The target was an ABM domain-containing protein from the fungal family Marasmiaceae, possibly a single domain of a longer chain. The site lay along a helical face and the neighbouring N-terminal segment, and the binder was a nanobody of 120 residues. All structures and binding outcomes described here came from computation, and none from experiment.

Target sequence: MATLPETIKYVKGKFILIATVTAKEGKADELQKHLAAVREVANSSQEPGTLTYRTARGFGEESNKFVVVEEYENPAVLAHHASSAQYLALKESGVAAEISIALFDEFQ

Starting nanobody: QVQLVESGGGLVQAGGSLRLSCAASGSTSSIDAMGWYRQAPGKQREVVATSVDDDRIKYADSVKGRFTISRDNDKNTVDLQMNNLKPEDTADYYCRADDLRRIYVDPGYWGQGTQVTVSS

Predicted structure:
Amino acid sequence: MATLPETIKYVKGKFILIATVTAKEGKADELQKHLAAVREVANSSQEPGTLTYRTARGFGEESNKFVVVEEYENPAVLAHHASSAQYLALKESGVAAEISIALFDEFQ
Amino acid sequence: QVQLVESGGGLVQAGGSLRLSCAASGSTSSIDAMGWYRQAPGKQREVVATSVDDDRIKYADSVKGRFTISRDNDKNTVDLQMNNLKPEDTADYYCRADDLRRIYVDPGYWGQGTQVTVSS
């Protein structure tokens, strides 16, 4: 049950989103394939406002855990990102047990 | 549950204009983002424009300067003003709505679509 923080409603411009995803038992390899497919479309010309989309998998006993580092021009772009067929397929696959989401304003 | 109903499609000559409208009904208080997507025959559905409000909008590069998205939060509508239409704009146009807080949980809502045909 991974809702975004309330602050998403008030973000005006560019922001970083970090998602931590834990796979269901025995589903980590399938989760990795879905995340790779979403990453491919997120980094494509189909999503020009998705500025960063990187995926990583935990080592060893953390190999059922994944991190996705995301950056968007503004919250309207996040809505576009979530509409892709690849993202819908990930949601429908049911391979994720837990999702944790945090938002960040990048500093210089 | 949210239902989305599009209207305003039709046949228009190149260079012409159309205005699409999408009305949301049902449990709409949590809807934060609305947008327009299109699908031409044999092609993948693509974004046209998305909006959270007047300050948070994204257009596809192919429609910038020609199309304008606008929302009326009191009426729960999102419109798409399409100017200087081209044959390449011919497609089924779909409205979509999302609750941003639940975007990782919910699949979002789609309308049934409205057809736009731009003749040369």

Residues are numbered sequentially along each chain, not by an antibody scheme. At the outset, the nanobody's CDR2 met target Pro75 and Ala76, its framework lay against target His80 and Ser83, and CDR3 reached from target Leu4 to Tyr87 and Lys91. Each variant carried one mutation in the nanobody and was compared with the incumbent, the best design up to that point.

Asp32His altered a CDR1 residue that only grazed target Lys9. Predicted affinity fell sharply. The histidine rested on target Ala79, while binder Thr50 and Arg56 lost hydrogen bonds to the backbone of target Ala76 and Lys9, respectively. The ring may have gained its contact by disturbing CDR2.

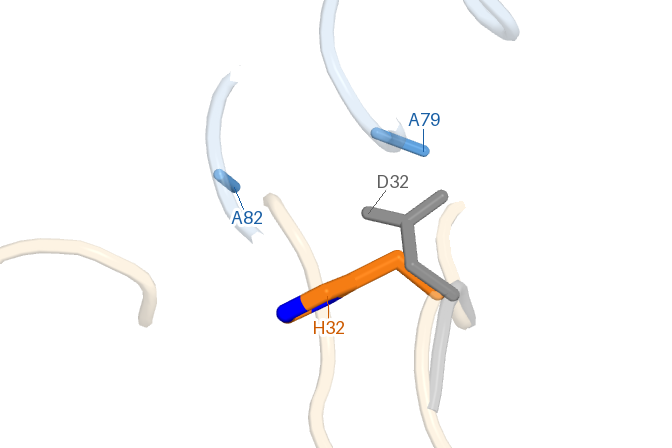
Asp32His near target Ala79 and Ala82, with the old binder laid onto the new pose, the old side chain gray, the new one orange and target residues blue. Here and below, any dashes link polar atoms that lie close in one sampled model; the discussion ignores those that don't recur across predictions.

Ser51Ala removed a hydroxyl from a CDR2 residue in faint contact with target Ala76. Predicted affinity held steady. Alanine made the same marginal contact, suggesting that the hydroxyl contributed little.

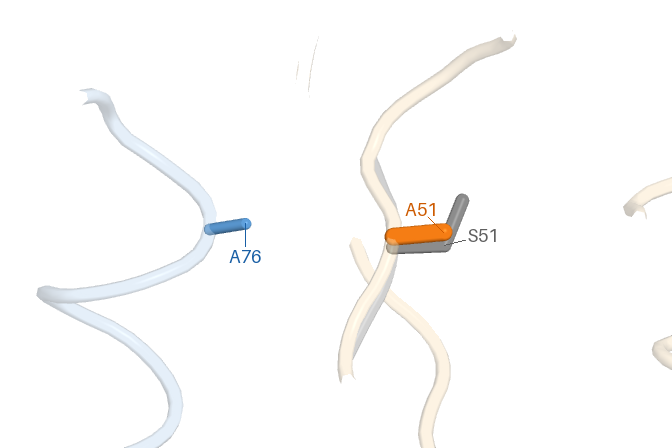
Ser51Ala beside target Ala76.

Lys58Gln neutralised a CDR2 lysine that lay against target Pro48 and Val77 and formed a salt bridge with Glu73. The variant was about as likely to bind, by the model. Glutamine kept target Val77 and reached His80. Exposed salt bridges often yield little net energy, which may explain why this one was dispensable.

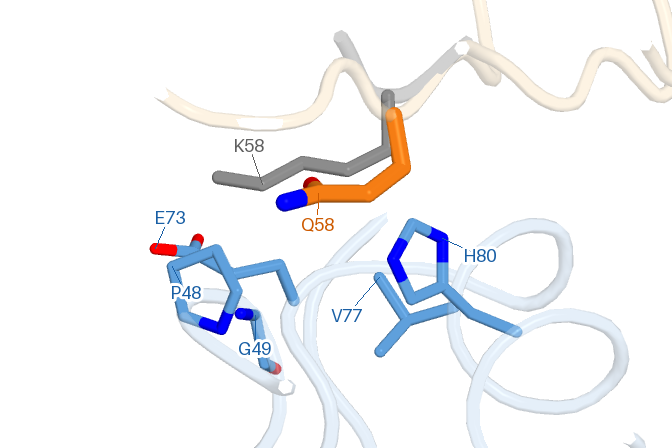
Lys58Gln with target Pro48, Glu73, Val77 and His80.

Ala33Val enlarged a CDR1 side chain that just brushed target Ala79. Predicted affinity rose, and the variant became the incumbent. Valine itself still scarcely reached the target, but binder Thr50 gained contact with target Ala79 and a hydrogen bond to His80, while a few contacts elsewhere lapsed. The benefit was probably indirect, with the branched side chain adjusting how its neighbours met the helix.

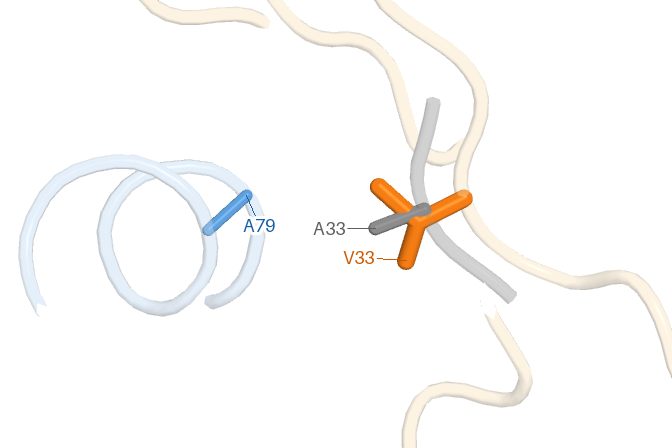
Ala33Val beside target Ala79.

Arg56Asn shortened a CDR2 arginine that hydrogen-bonded to the backbone of target Lys9 and Val11 and lay against Lys12, Asn74 and Pro75. The variant was predicted to bind far more weakly. Asparagine retained only target Asn74 and Pro75, and binder Thr50 lost its hydrogen bonds. Arginine's reach to backbone carbonyls apparently outweighed any repulsion from target Lys12.

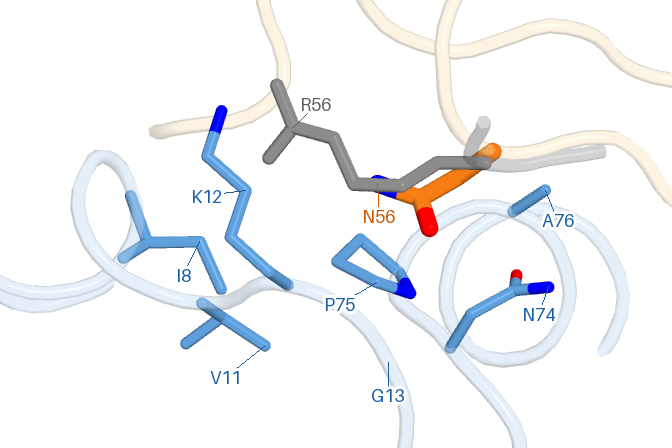
Arg56Asn with target Val11, Lys12, Asn74 and Pro75.

Asp55Trp replaced the adjacent CDR2 aspartate, which had no persistent contact with the target. A large decrease in predicted affinity followed. Tryptophan leaned on target Lys12, and binder Thr50 lost its contacts with target Ala79 and His80. The indole may have displaced the loop, or the negative charge may have been useful near binder Arg56 and target Lys12.

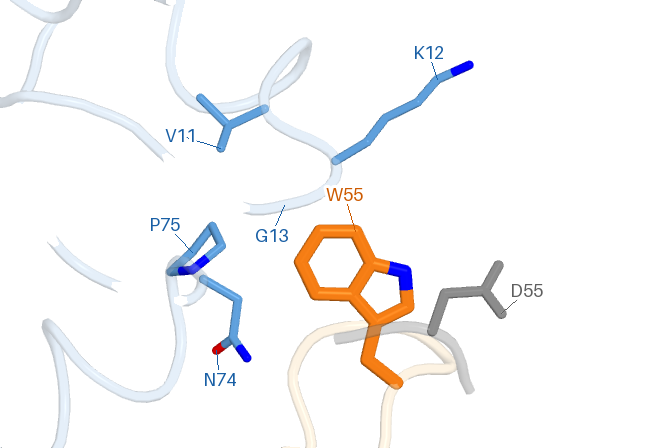
Asp55Trp with target Val11, Lys12 and Asn74.

Arg56Tyr put an aromatic ring in place of the arginine that bonded to the backbone of target Lys9 and Val11. The variant was much less likely to bind, by the model. Its placement was too uncertain for contacts to be assigned. Together with the asparagine result, this suggested a need for arginine's long, flexible hydrogen-bond donor.

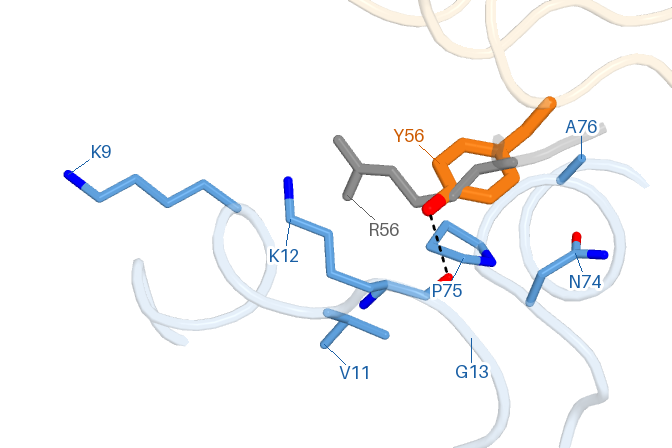
Arg56Tyr with target Lys9, Val11, Lys12 and Pro75.

Asp98Ala removed a charge from a CDR3 position that made no lasting contact with the target. Predicted affinity increased, and this variant, which retained Val33, became the incumbent. Alanine also stayed clear of the target. However, binder Val33 settled against target Ala79, and framework Tyr37 took over from Thr50 in hydrogen bonding to target His80. Losing the carboxylate may have let CDR3 sit differently, although the contacts did not establish a cause.

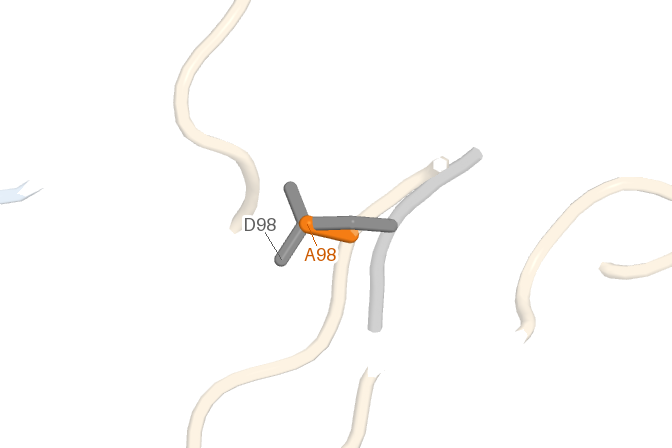
Asp98Ala, with no target residue close enough to be drawn.

Arg101Glu reversed the charge of a CDR3 residue that hydrogen-bonded to the backbone of target Leu4, touched Leu4, Pro5, Glu6 and Ile8, and formed a salt bridge with Glu6. Predicted affinity was essentially unchanged. Glutamate now faced the like charge of target Glu6, but the main-chain hydrogen bond with Leu4 survived. That bond, which needs no particular side chain, may have been the more important interaction.

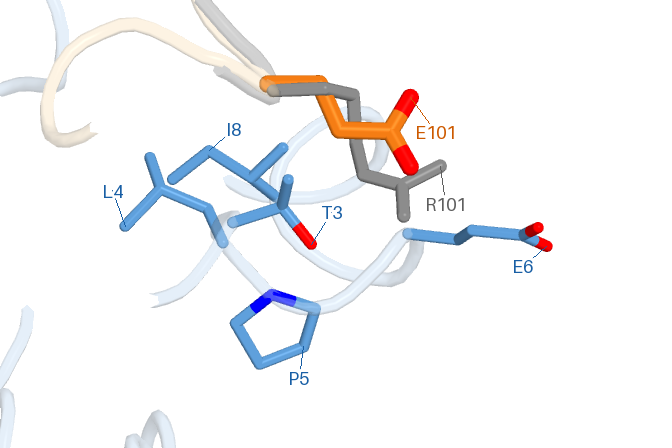
Arg101Glu with target Leu4, Pro5, Glu6 and Ile8.

Val33Trp introduced a much larger side chain where CDR1 rested on target Ala79. Predicted affinity fell steeply. Tryptophan touched target Ala76 and Ala79 and hydrogen-bonded to the Ala76 backbone, but binder Tyr37 lost its bond to target Ser83, and CDR3 lost contacts with target Leu4 and Ile8. The space seemed to accommodate valine, whereas an indole strained the surrounding fit.

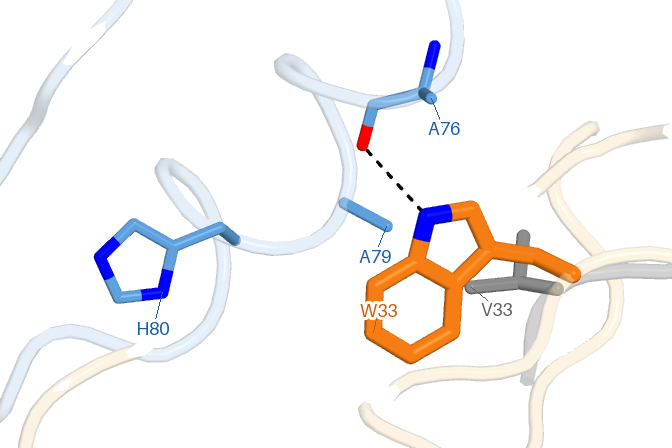
Val33Trp with target Ala76, Ala79 and His80.

Lys58Gln was tried again on the current incumbent, where the lysine still touched target Pro48 and Val77 and paired with Glu73. The variant was predicted to bind about as tightly. Glutamine hydrogen-bonded to the backbone of target Pro48 and met Ala76, Val77 and His80, plausibly compensating for the salt bridge.

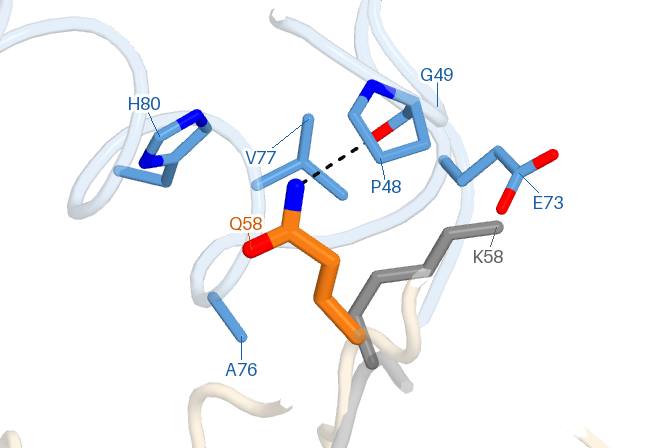
Lys58Gln with target Pro48, Glu73, Ala76, Val77 and His80.

Thr50Ser removed a methyl group from a CDR2 residue lying against target Ala76. No appreciable change in predicted affinity resulted. Serine kept that contact and added a hydrogen bond to the same residue's backbone, so the methyl appeared unnecessary.

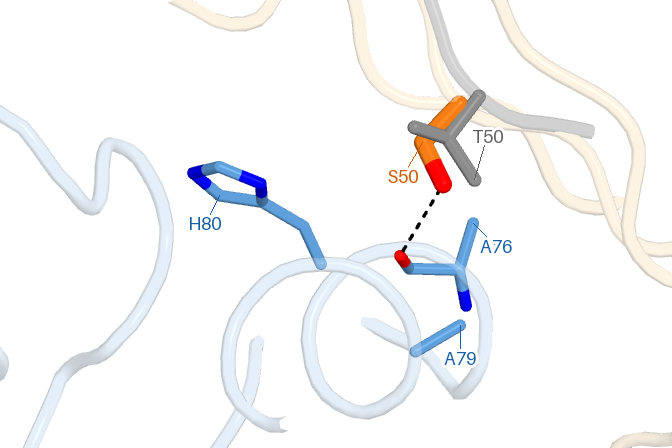
Thr50Ser with target Ala76, Ala79 and His80.

Arg96Asn shortened a CDR3 arginine that hydrogen-bonded to the backbone of target Ala79. The variant was predicted to bind more weakly. Asparagine made no sustained contact, binder Val33 lost target Ala79, and binder Tyr37 lost target His80, although Thr50 recovered its earlier contacts. The amide was probably too short to reach the helix.

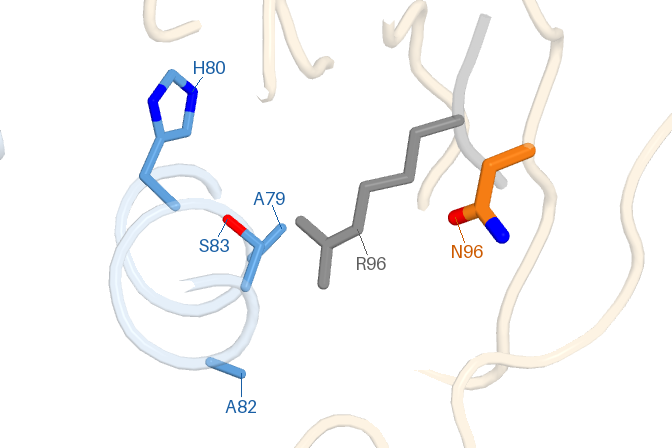
Arg96Asn with target Ala79, His80 and Ser83.

Val52Asp placed a charge where a CDR2 valine covered target Pro75 and Ala76. Predicted affinity decreased greatly. Aspartate only skimmed target Pro75, and binder Thr50 lost target Ala76, though binder Asp54 gained a salt bridge with target Lys12. A carboxylate is costly to strip of water, and this nonpolar patch probably offered it nothing in return.

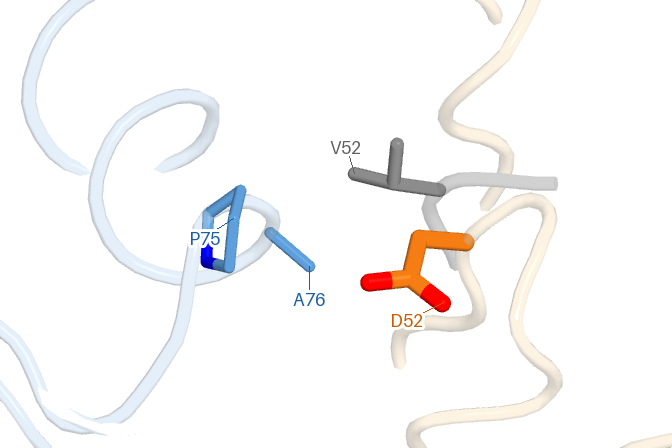
Val52Asp with target Pro75 and Ala76.

Arg96Tyr substituted an aromatic ring for the CDR3 arginine bonded to the backbone of target Ala79. By the model, binding became far less likely. Tyrosine hardly reached target Ala79, and the framework lost contacts with target Gln46, Pro48 and Ser83. Like asparagine, it failed to reproduce the backbone bond, and its rigid bulk may also have shifted the framework.

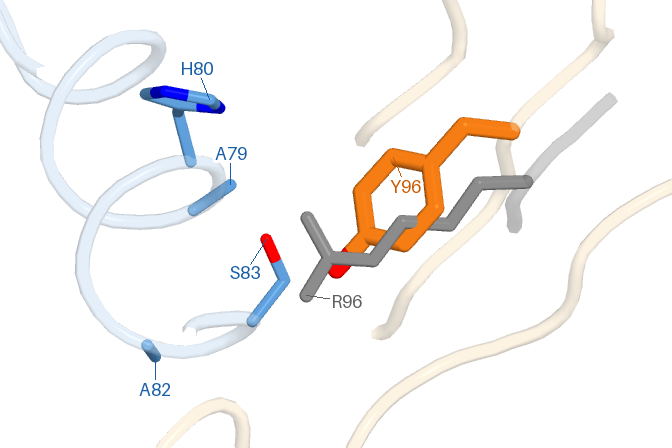
Arg96Tyr with target Ala79, His80 and Ser83.

Thr50Leu made the CDR2 residue against target Ala76 larger and wholly nonpolar. Predicted affinity stayed about level. Leucine spread across target Ala76, Ala79 and His80, while binder Tyr37 lost its bond to target Ser83. With serine also tolerated, the position appeared undemanding.

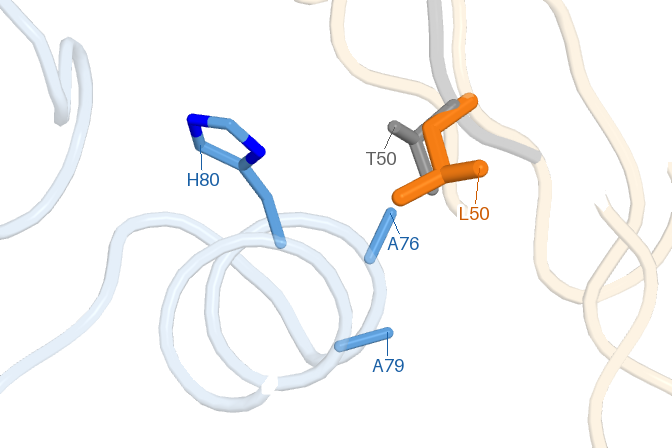
Thr50Leu with target Ala76, Ala79 and His80.

Tyr104Leu replaced a CDR3 tyrosine nestled among target Leu4, Leu78, His81, Ala82, Tyr87 and Ile101, and hydrogen-bonded to Glu70. The variant was predicted to bind much as the incumbent did. Leucine retained only target Leu4 and Tyr87, including a hydrogen bond from the binder's main chain to Tyr87. These may have sufficed, but the contacts did not explain why so extensive a loss cost so little.

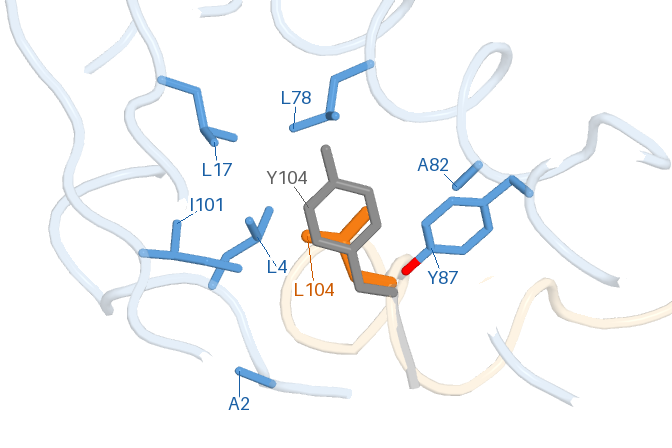
Tyr104Leu with target Leu4, Leu78, Tyr87 and Ile101.

Leu100His put a polar ring where a CDR3 leucine met target Leu4, Ile8 and Pro75. The fall in predicted affinity was large. Histidine kept target Ile8 and Pro75 but lost Leu4, and binder Arg101 lost target Ile8. This hydrophobic cluster was probably better served by an aliphatic side chain.

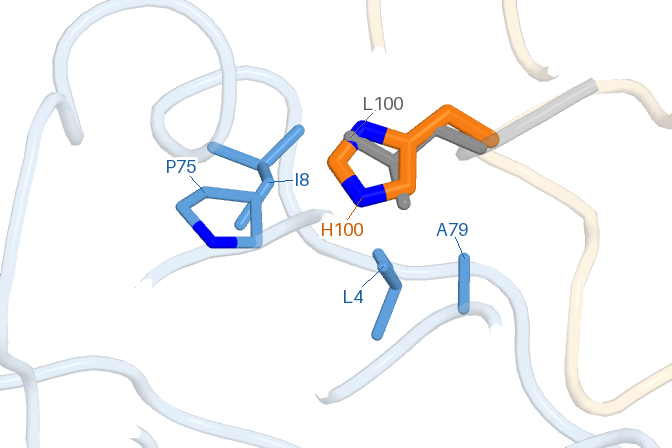
Leu100His with target Leu4, Ile8 and Pro75.

The best design overall carried Ala33Val and Asp98Ala. It was predicted to bind far more tightly than the starting nanobody, and its interface was modelled with confidence.

Final nanobody: QVQLVESGGGLVQAGGSLRLSCAASGSTSSIDVMGWYRQAPGKQREVVATSVDDDRIKYADSVKGRFTISRDNDKNTVDLQMNNLKPEDTADYYCRAADLRRIYVDPGYWGQGTQVTVSS

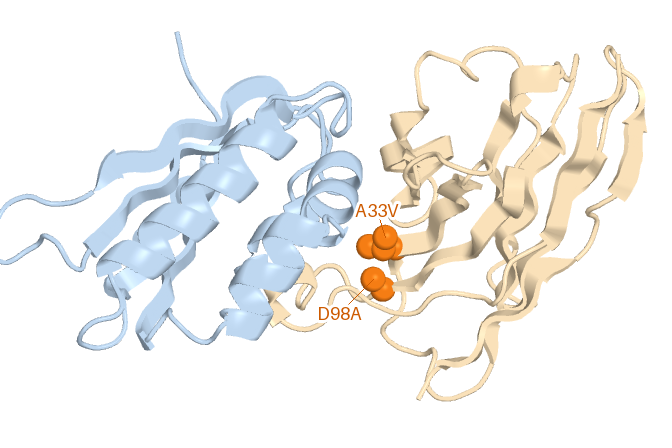
The final complex, with the target pale blue, the binder pale orange and the side chains that differ from the start shown as orange spheres.

Taken together, the predictions favored a binder that paired nonpolar contacts with hydrogen bonds to the target's backbone. They favored Val52 over target Pro75 and Ala76, Leu100 against target Leu4, Ile8 and Pro75, and a moderately sized Val33 beside target Ala79. Arginine was preferred at binder positions 56 and 96, where it reached the backbone of target Val11 and Ala79, respectively, and alanine was preferred to aspartate at 98. Binder positions 50, 51, 58, 101 and 104 tolerated the replacements tried, and the salt bridges to target Glu6 and Glu73 each appeared dispensable. The predictions argued against bulky rings at binder positions 32, 33 and 55, asparagine or tyrosine in place of Arg56 or Arg96, and charged or polar groups at 52 and 100, where the target presented nonpolar surface.